An antibody Fv against a GNAT family protein from Bacillales

The starting design is an antibody Fv that sits with both variable domains against a GNAT family protein from Bacillales. No binding was measured; every structure and outcome here is a computed prediction.

Target: MTITVLDKKTGKIVGSSRFLDISEAHRSLEIGWTWYNPENWRTSVNTETKLLMLQYAFESMRVNRVQFCTDSRNVRSQTAIARLGAQREGVLRKHRIIADGYVRDTVVFSILKEEWPMVKTGLQDKLNRV

Starting design: VH: QVQLKESGPGLVAPSQSLSITCTVSGFSPEKDGFHWVRQPPGKGLEWLGVINYKGKKLYNSALMSRLSINRDNSKSQVFLKLNSLQTDDTAIYYCARDDDGILDDVHYWGQGTLVTVSA VL: DIQMTQSPASLSASVGETVTITCRASENTLYFRAWYQHKQGKSPQLLVYNSYLLAEGVPSRFSGSGSGTQFSLKINSLQPEDFGSYYCQHFFGRPPTFGGGTKLEIK

Co-folded model of the target and the binder:
């Protein structure tokens, strides 16, 4: 399920994110395929978007686990995921072959249902500081 | 090269006000947050406050009645004001850059400026 | 506000030893925690953010760990340049307070 991120004042598309691997049986999903226009990098847009997506996942869809995956070479993505309050779980070695033939290692992060109330508070407080 | 430099009065009498300017260079500050931290002699670091890229502020609860933080992006400057000074306000004062703009961990620090509050 | 209790307050160790500094928060801060090094006459330097991520340029002999209310900084194979003071800090919800500091002296 793809989420289009709009600037509320202008109505312009500023980014996108996606729910992936939605499993009702295991009460889990992944958030990924996130991009923003460069003008929105280092702004509150990512925090606002993730707060809304995580809230929907935990409070409406009632999942136990939200997962994030990123390339082990992508330090920016790893940092952004960790700063949401997600826990790094490990690295999947030689996880995927990407379009240029590179065999990537994938870093896995998660947020759990019992962690969500505190993560929510932390993200809301970050938004109040920005 | 990213640099922050604090410029303060050095010596100030009790009951007066302290004003310190943090001048930043090597980057455009409009997407950054800035923290103020102090270290009294022989003591640890004390967080004073932060101003984010939109100008929103959060202050140390014990000091908030005396403390003001402002910024002027066109001059690449951040300002600290502390009113009603007492001798225990003697410290090295640091400004620090929050280069994500939305996170509170700080990577870049100024060199600090010593302010002595003495009669 | 959240109080940060750091231990030990001071510590002496030899080059090549491993040391651990511990910080305890009065409330759970999840992973919103950092460690700083502060050498006399220098500015503080971020070592670890988000409890376990090394800041850019920090040697791999530094590591952070912990969860809940307790977290630690570990320095493996201590080097002469590691002497100085170390501070923990939290960033959860409230004014981001520092721990009291640990003075590390190298023999």
């Amino acid at each position: 399920m793809t989420i289009t991120v709009l600037d509320k004042k202008t109505g312009k598309i500023v980014g996108s994110s996606r729910f992936l691997d939605i499993s009702e049986a295991h009460r889990s999903l992944e958030i990924g395929w996130t991009w923003y226009n460069p003008e929105n990098w280092r702004t509150s847009v990512n925090t606002e978007t993730k707060l809304l997506m995580l809230q929907y996942a935990f409070e409406s869809m009632r999942v136990n686990r939200v997962q994030f995956c990123t390339d082990s070479r992508n330090v920016r993505s790893q940092t952004a995921i960790a700063r949401l309050g997600a826990q790094r779980e490990g690295v999947l070695r030689k996880h995927r072959i990407i379009a240029d033939g590179y065999v990537r290692d994938t870093v896995v992060f998660s947020i759990l249902k019992e962690e969500w109330p505190m993560v929510k508070t932390g993200l809301q407080d970050k938004l109040n500081r920005v | 090269q990213v640099q922050l430099k604090e410029s303060g009065p050095g010596l100030v009498a009790p009951s007066q006000s302290l004003s310190i300017t943090c001048t930043v260079s090597g980057f455009s500050p409009e997407k950054d947050g800035f923290h103020w931290v102090r270290q009294p002699p022989g003591k640890g670091l004390e967080w004073l406050g932060v101003i984010n890229y939109k100008g929103k502020k959060l202050y140390n609860s014990a000091l908030m009645s005396r403390l003001s933080i402002n910024r002027d992006n066109s001059k690449s400057q951040v300002f600290l004001k502390l009113n009603s000074l007492q001798t225990d306000d003697t410290a090295i004062y640091y400004c620090a850059r929050d280069d994500d703009g939305i996170l509170d961990d700080v990577h870049y620090w100024g060199q600090g400026t010593l302010v002595t509050v003495s009669a | 506000d959240i109080q940060m209790t750091q231990s030990p307050a001071s510590l002496s160790a030899s080059v090549g030893e491993t040391v651990t500094i511990t910080c305890r928060a009065s409330e759970n801060t999840l992973y919103f925690r950092a460690w700083y090094q502060h050498k006399q006459g220098k500015s503080p330097q971020l070592l670890v953010y988000n409890s376990y991520l090394l800041a850019e340029g920090v040697p791999s002999r530094f590591s952070g760990s912990g969860s809940g209310t307790q977290f630690s900084l570990k320095i493996n194979s201590l080097q002469p340049e590691d002497f100085g003071s170390y501070y923990c800090q939290h960033f959860f919800g409230r004014p981001p307070t520092f721990g009291g500091g640990t003075k590390l002296e190298i023999k």

H: and L: mark the binder's heavy and light chains, each numbered sequentially, and unprefixed residues belong to the target. The heavy chain meets the loop around Arg42 and the tail at Arg129 and Val130, with H:Asp100 and H:Asp105 forming salt bridges to Arg83. The light chain lies along Thr79 to Arg88 and the helix carrying Met118. The starting design is the current lead until a mutant improves on it.

The first mutant combines H:Leu58Trp and L:Asn50Asp. The leucine rests on Arg129, and the asparagine hydrogen-bonds to the Ala82 backbone. The predicted binding outcome is a loss. No reliable pose emerges, but aspartate may suit that backbone poorly because it cannot donate a hydrogen bond.

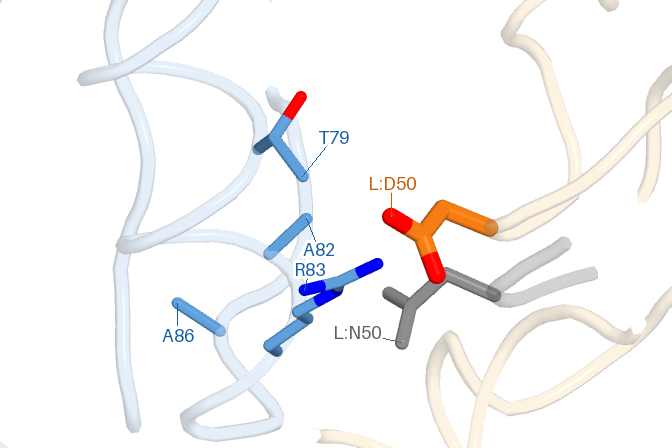
L:Asn50Asp near Thr79, Ala82 and Arg83, with old side chain gray, new orange and target residues blue. Each close-up shows one of several predicted models, with close polar atoms joined by dashes; the text goes by what most predictions agree on, which may be fewer bonds.

H:Arg97Phe, L:Leu53Trp and L:Gly93Ser come next. The arginine lies close to the like-charged Arg42, the leucine grazes Ala82 and Arg88, and the glycine brushes Asp125 and Arg129. Predicted binding seems weaker than for the current lead. The complex is too uncertain to show why removing a likely repulsion is not enough.

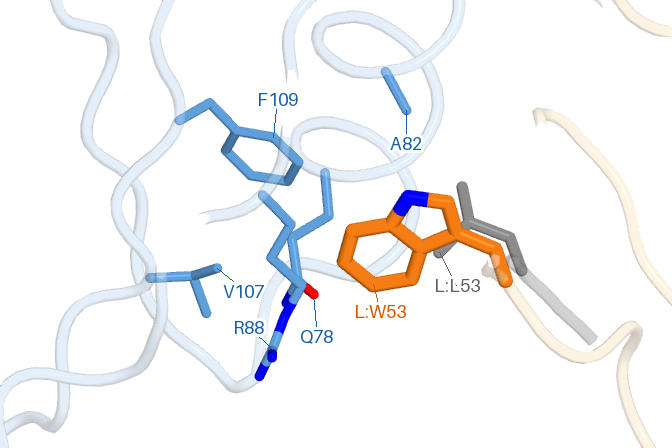
L:Leu53Trp near Gln78, Ala82 and Arg88.

H:Tyr53His and L:Asn28Gly alter a tyrosine hydrogen-bonded to the Ser44 backbone and an asparagine against Met118. In this model, the pair appears to leave the Fv worse at binding. Its placement is unresolved, though the smaller residues may fall short of their partners.

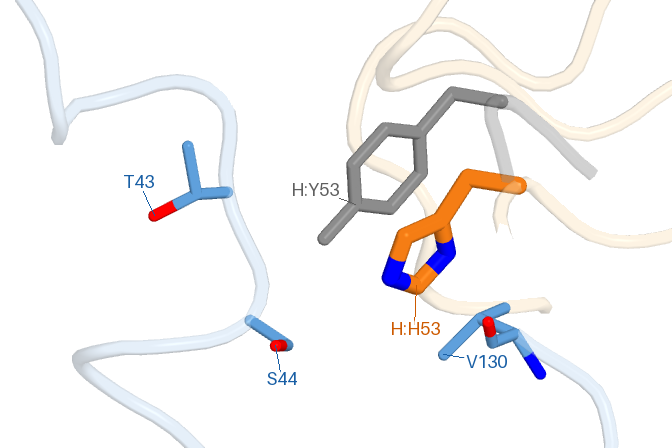
H:Tyr53His near Thr43, Ser44 and Val130.

H:Asp99Pro changes a residue whose backbone bonds to Arg42, and L:Tyr52Trp a ring that lies on Arg88 and bonds to the Ala86 and Arg88 backbone. The computed outcome is a loss, with no dependable pose. Proline could distort CDR-H3, or tryptophan could be too bulky.

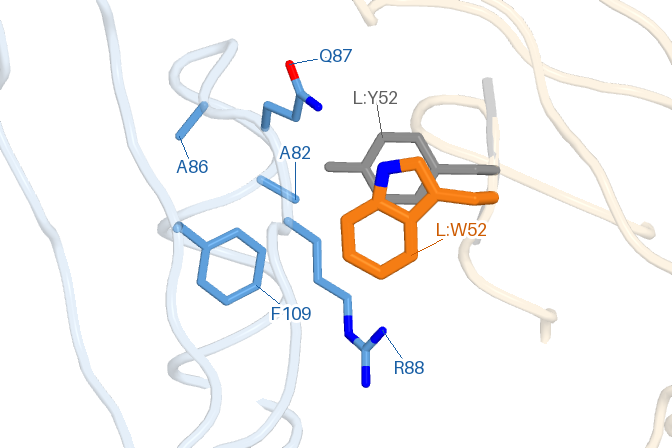
L:Tyr52Trp near Ala86, Arg88 and Phe109.

H:Ile102Glu and L:Tyr31Asn replace an isoleucine touching Ser44 and Val130 and a tyrosine bonded to Gln87. Modelled binding seems stronger, and this becomes the current lead. The pose shifts: H:Glu102 forms a salt bridge with Lys126, while L:Asn31 settles on Gly85 and bonds to the Ala82 and Ala86 backbone. A short amide plausibly suits this exposed main chain, though either substitution could be responsible.

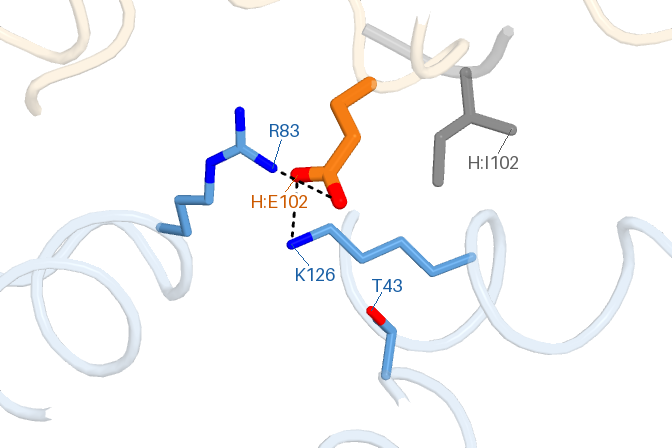
H:Ile102Glu near Thr43, Arg83 and Lys126, with the old binder laid onto the new pose.

L:Tyr52Lys and L:Leu53Tyr act on neighbors, the tyrosine now touching Gln87 and Arg88 and the leucine Thr79 and Ala82. The model leaves this Fv much worse at binding and cannot place it convincingly. Lysine beside Arg88 may be repelled.

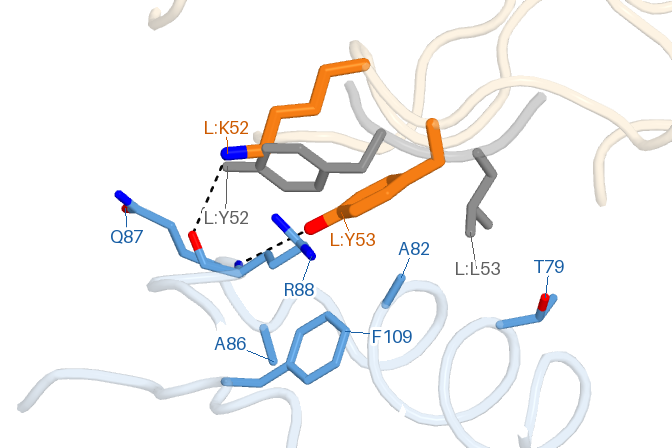
L:Tyr52Lys and L:Leu53Tyr near Thr79, Ala82 and Arg88.

H:Pro29Leu changes a residue with no stable contact, while H:Glu102Tyr changes the salt-bridge partner of Lys126. The predicted outcome is a gain, and both are kept. H:Tyr102 still lies against Lys126, H:Leu29 stays clear of the target, and L:Asn50 picks up a bond to Arg83. The salt bridge looks dispensable, perhaps because a ring can cover the lysine's hydrocarbon stem.

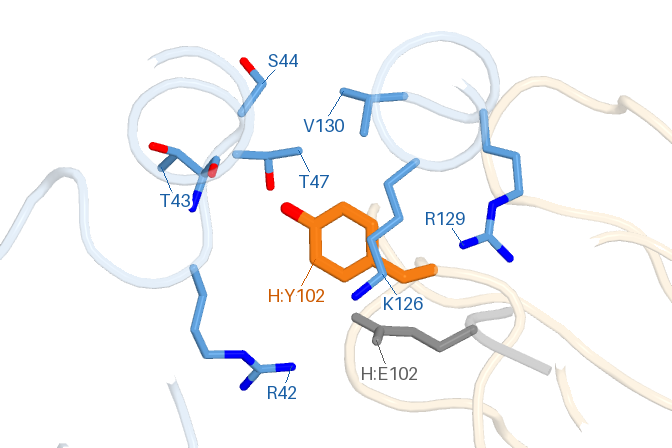
H:Glu102Tyr near Arg42, Lys126 and Arg129.

H:Asp32Tyr, L:Tyr52Phe and L:Phe91Tyr follow. In the current lead only L:Tyr52 of these makes steady contact, at Gln87 and Arg88. Computed binding seems stronger, and all three carry forward. H:Tyr32 leans on Arg42, L:Phe52 nestles among Ala82, Arg88 and Phe109, and L:Tyr91 finds no lasting partner. Rings against arginines and a partly nonpolar patch may explain the gain, although no substitution is isolated.

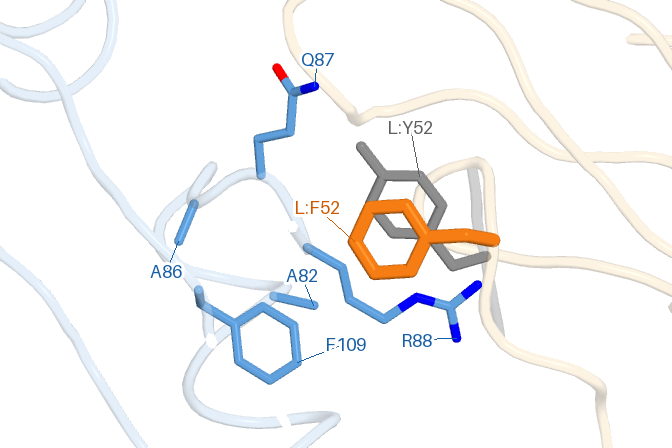
L:Tyr52Phe near Ala82, Arg88 and Phe109.

H:Gly33Asp and L:Arg94Ser both change residues without a consistent target contact. In this model, they appear to leave the Fv far worse at binding. H:Asp33 forms a salt bridge with Arg129, but H:Asn52, H:Lys54 and H:Lys56 lose contacts to Arg129 and Val130. The new bridge may pull the tail away from CDR-H2.

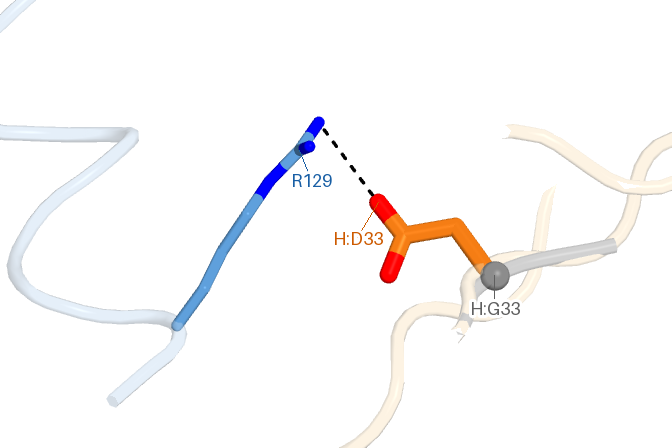
H:Gly33Asp near Arg129, with the old binder laid onto the new pose.

H:Leu103Ile and L:Leu53Met replace leucines resting on Arg129 and Gln78, respectively. The modelled outcome is a loss. Both new residues keep the same partners, so the contacts offer no explanation.

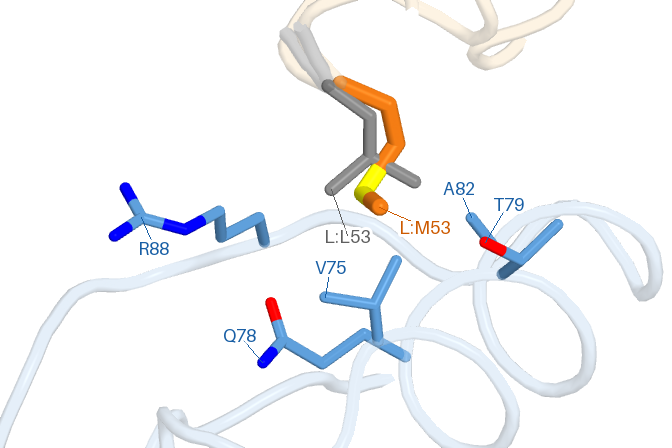
L:Leu53Met near Val75, Gln78 and Ala82.

L:Leu30Trp changes the leucine on Met118 and Val119, and L:Phe52Met the ring among Ala82, Arg88 and Phe109. Predicted binding seems much weaker. The tryptophan adds contact with Glu115 and a bond to the Gly85 backbone, but the methionine only skims Gln87 and Arg88. Losing the ring probably outweighs those additions.

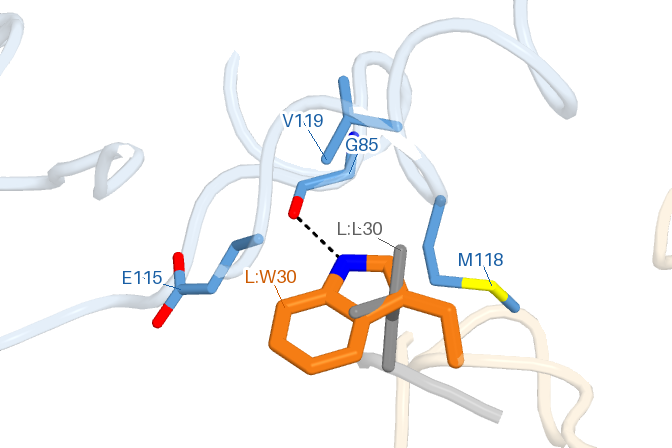
L:Leu30Trp near Gly85, Glu115, Met118 and Val119.

H:Lys31Glu and L:Tyr49Met replace a lysine bonded to the Glu39 backbone and a framework tyrosine that touches and bonds to Thr79. The model suggests an Fv that is worse at binding. The glutamate merely grazes Arg42, and the methionine Thr79 and Arg83. Neither reproduces the old hydrogen bond, a likely cost.

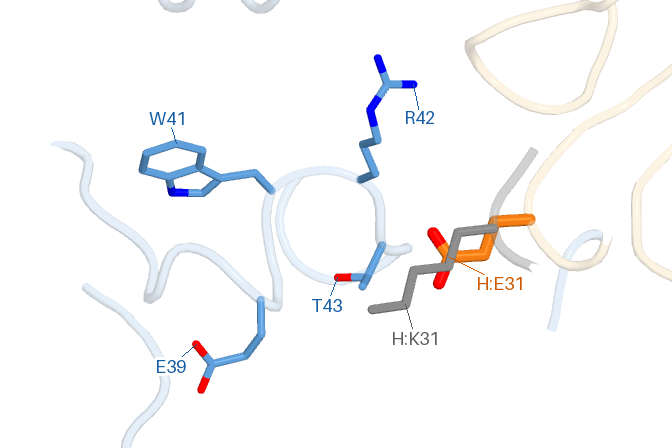
H:Lys31Glu near Glu39, Trp41 and Arg42.

H:Asp99Gly and H:Leu103Phe alter the CDR-H3 residues that meet Arg42 through the backbone and Arg129 through packing. The computed outcome is a loss. Neither replacement holds a contact, and H:Asp104 loses its salt bridge to Lys126, which suggests a loosened or rearranged loop.

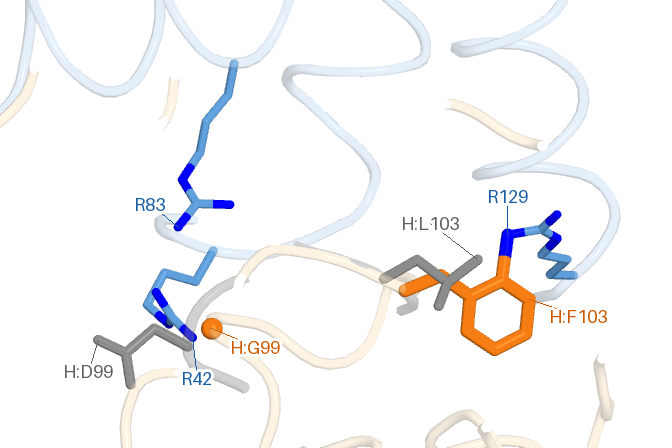
H:Asp99Gly and H:Leu103Phe near Arg42, Arg83 and Arg129.

H:Gly101Ile and H:Leu103Glu change a glycine with no steady partner and the same leucine on Arg129. Predicted binding seems level with the current lead, which stays. H:Ile101 brushes Arg42, and H:Glu103 lies on Arg83 and pairs with Lys126, while H:Asp104 switches from Lys126 to Arg129. The acids seem to trade partners for little net effect.

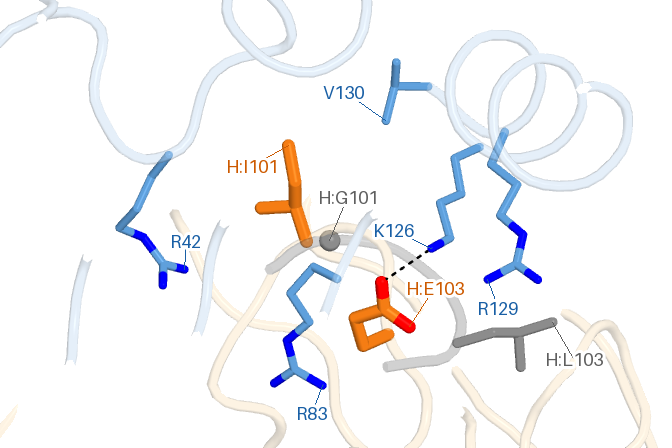
H:Gly101Ile and H:Leu103Glu near Arg42, Arg83 and Lys126.

H:Tyr102Ile and L:Phe92Trp replace a tyrosine whose backbone now bonds to Arg129 and a phenylalanine on Met118. In this model, the Fv appears far worse at binding. The pose shifts, with the tryptophan spreading along the helix from Met118 to Lys126 and the isoleucine scarcely reaching Arg83. H:Asn52 and H:Leu103 also let go of Arg129, so the broader helix contact may come at the tail's expense.

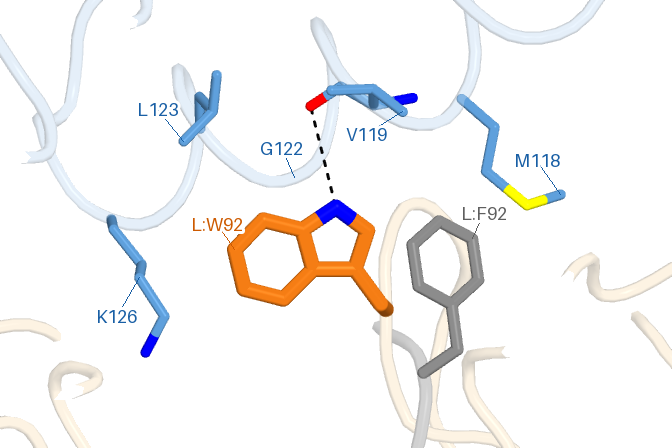
L:Phe92Trp near Met118, Val119, Gly122 and Lys126.

H:Lys56Arg and L:Phe32Leu change a lysine lying on Arg129 and Val130 and a ring on Arg83 and Gly85. The predicted outcome is a large loss. The arginine bonds to the Val130 backbone but leaves Arg129, and the leucine keeps only Arg83. L:Asn31 and L:Asn50 lose their bonds to Ala82, hinting that the ring helps seat the light chain.

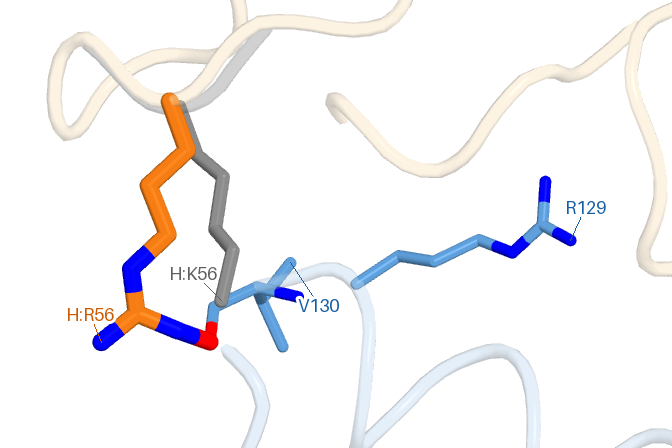
H:Lys56Arg near Arg129 and Val130, with the old binder laid onto the new pose.

L:Phe52Ile and L:Leu53Ile replace the ring among Ala82, Arg88 and Phe109 and the leucine on Gln78. Modelled binding seems much weaker. L:Ile52 retains only Arg88, and L:Ile53 moves to Thr79. Like methionine, isoleucine apparently cannot cover the patch as a flat ring does.

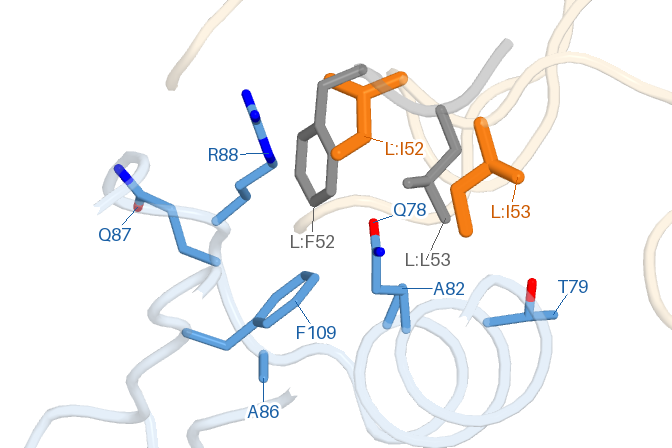
L:Phe52Ile and L:Leu53Ile near Gln78, Thr79, Arg88 and Phe109.

The best design overall carries H:Pro29Leu, H:Asp32Tyr, H:Ile102Tyr, L:Tyr31Asn, L:Tyr52Phe and L:Phe91Tyr. It is predicted to bind far better than the starting design, with moderate confidence in the interface.

Final design: VH: QVQLKESGPGLVAPSQSLSITCTVSGFSLEKYGFHWVRQPPGKGLEWLGVINYKGKKLYNSALMSRLSINRDNSKSQVFLKLNSLQTDDTAIYYCARDDDGYLDDVHYWGQGTLVTVSA VL: DIQMTQSPASLSASVGETVTITCRASENTLNFRAWYQHKQGKSPQLLVYNSFLLAEGVPSRFSGSGSGTQFSLKINSLQPEDFGSYYCQHYFGRPPTFGGGTKLEIK

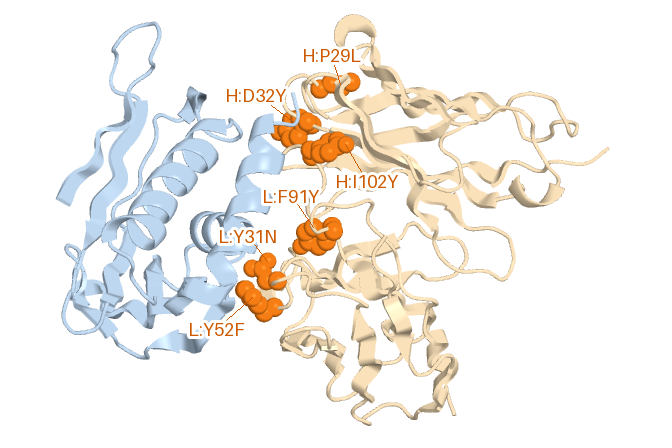
The final complex, target pale blue and binder pale orange, with side chains changed from the start as orange spheres.

Since substitutions always came in groups, preferences at single positions are inferences. On the light chain, the predictions favor phenylalanine at L:52 against Ala82, Arg88 and Phe109, a ring at L:32 over Arg83 and Gly85, and amides at L:31 and L:50 for the backbone around Ala82. L:Tyr49 supplies a hydrogen bond to Thr79, and L:Leu30 and L:Phe92 give nonpolar cover to Met118.

On the heavy chain, they favor tyrosine at H:32 against Arg42 and at H:102, lysine at H:31 for the Glu39 backbone, and acids at H:104 and H:105 facing the basic patch of Arg83 and Lys126. H:Asn52, H:Lys54 and H:Lys56 hold the tail at Arg129 and Val130. The predictions argue against non-aromatic or larger residues at L:52, replacing L:Leu53, proline or glycine at H:99, and tryptophans or salt bridges that add contacts while displacing existing ones.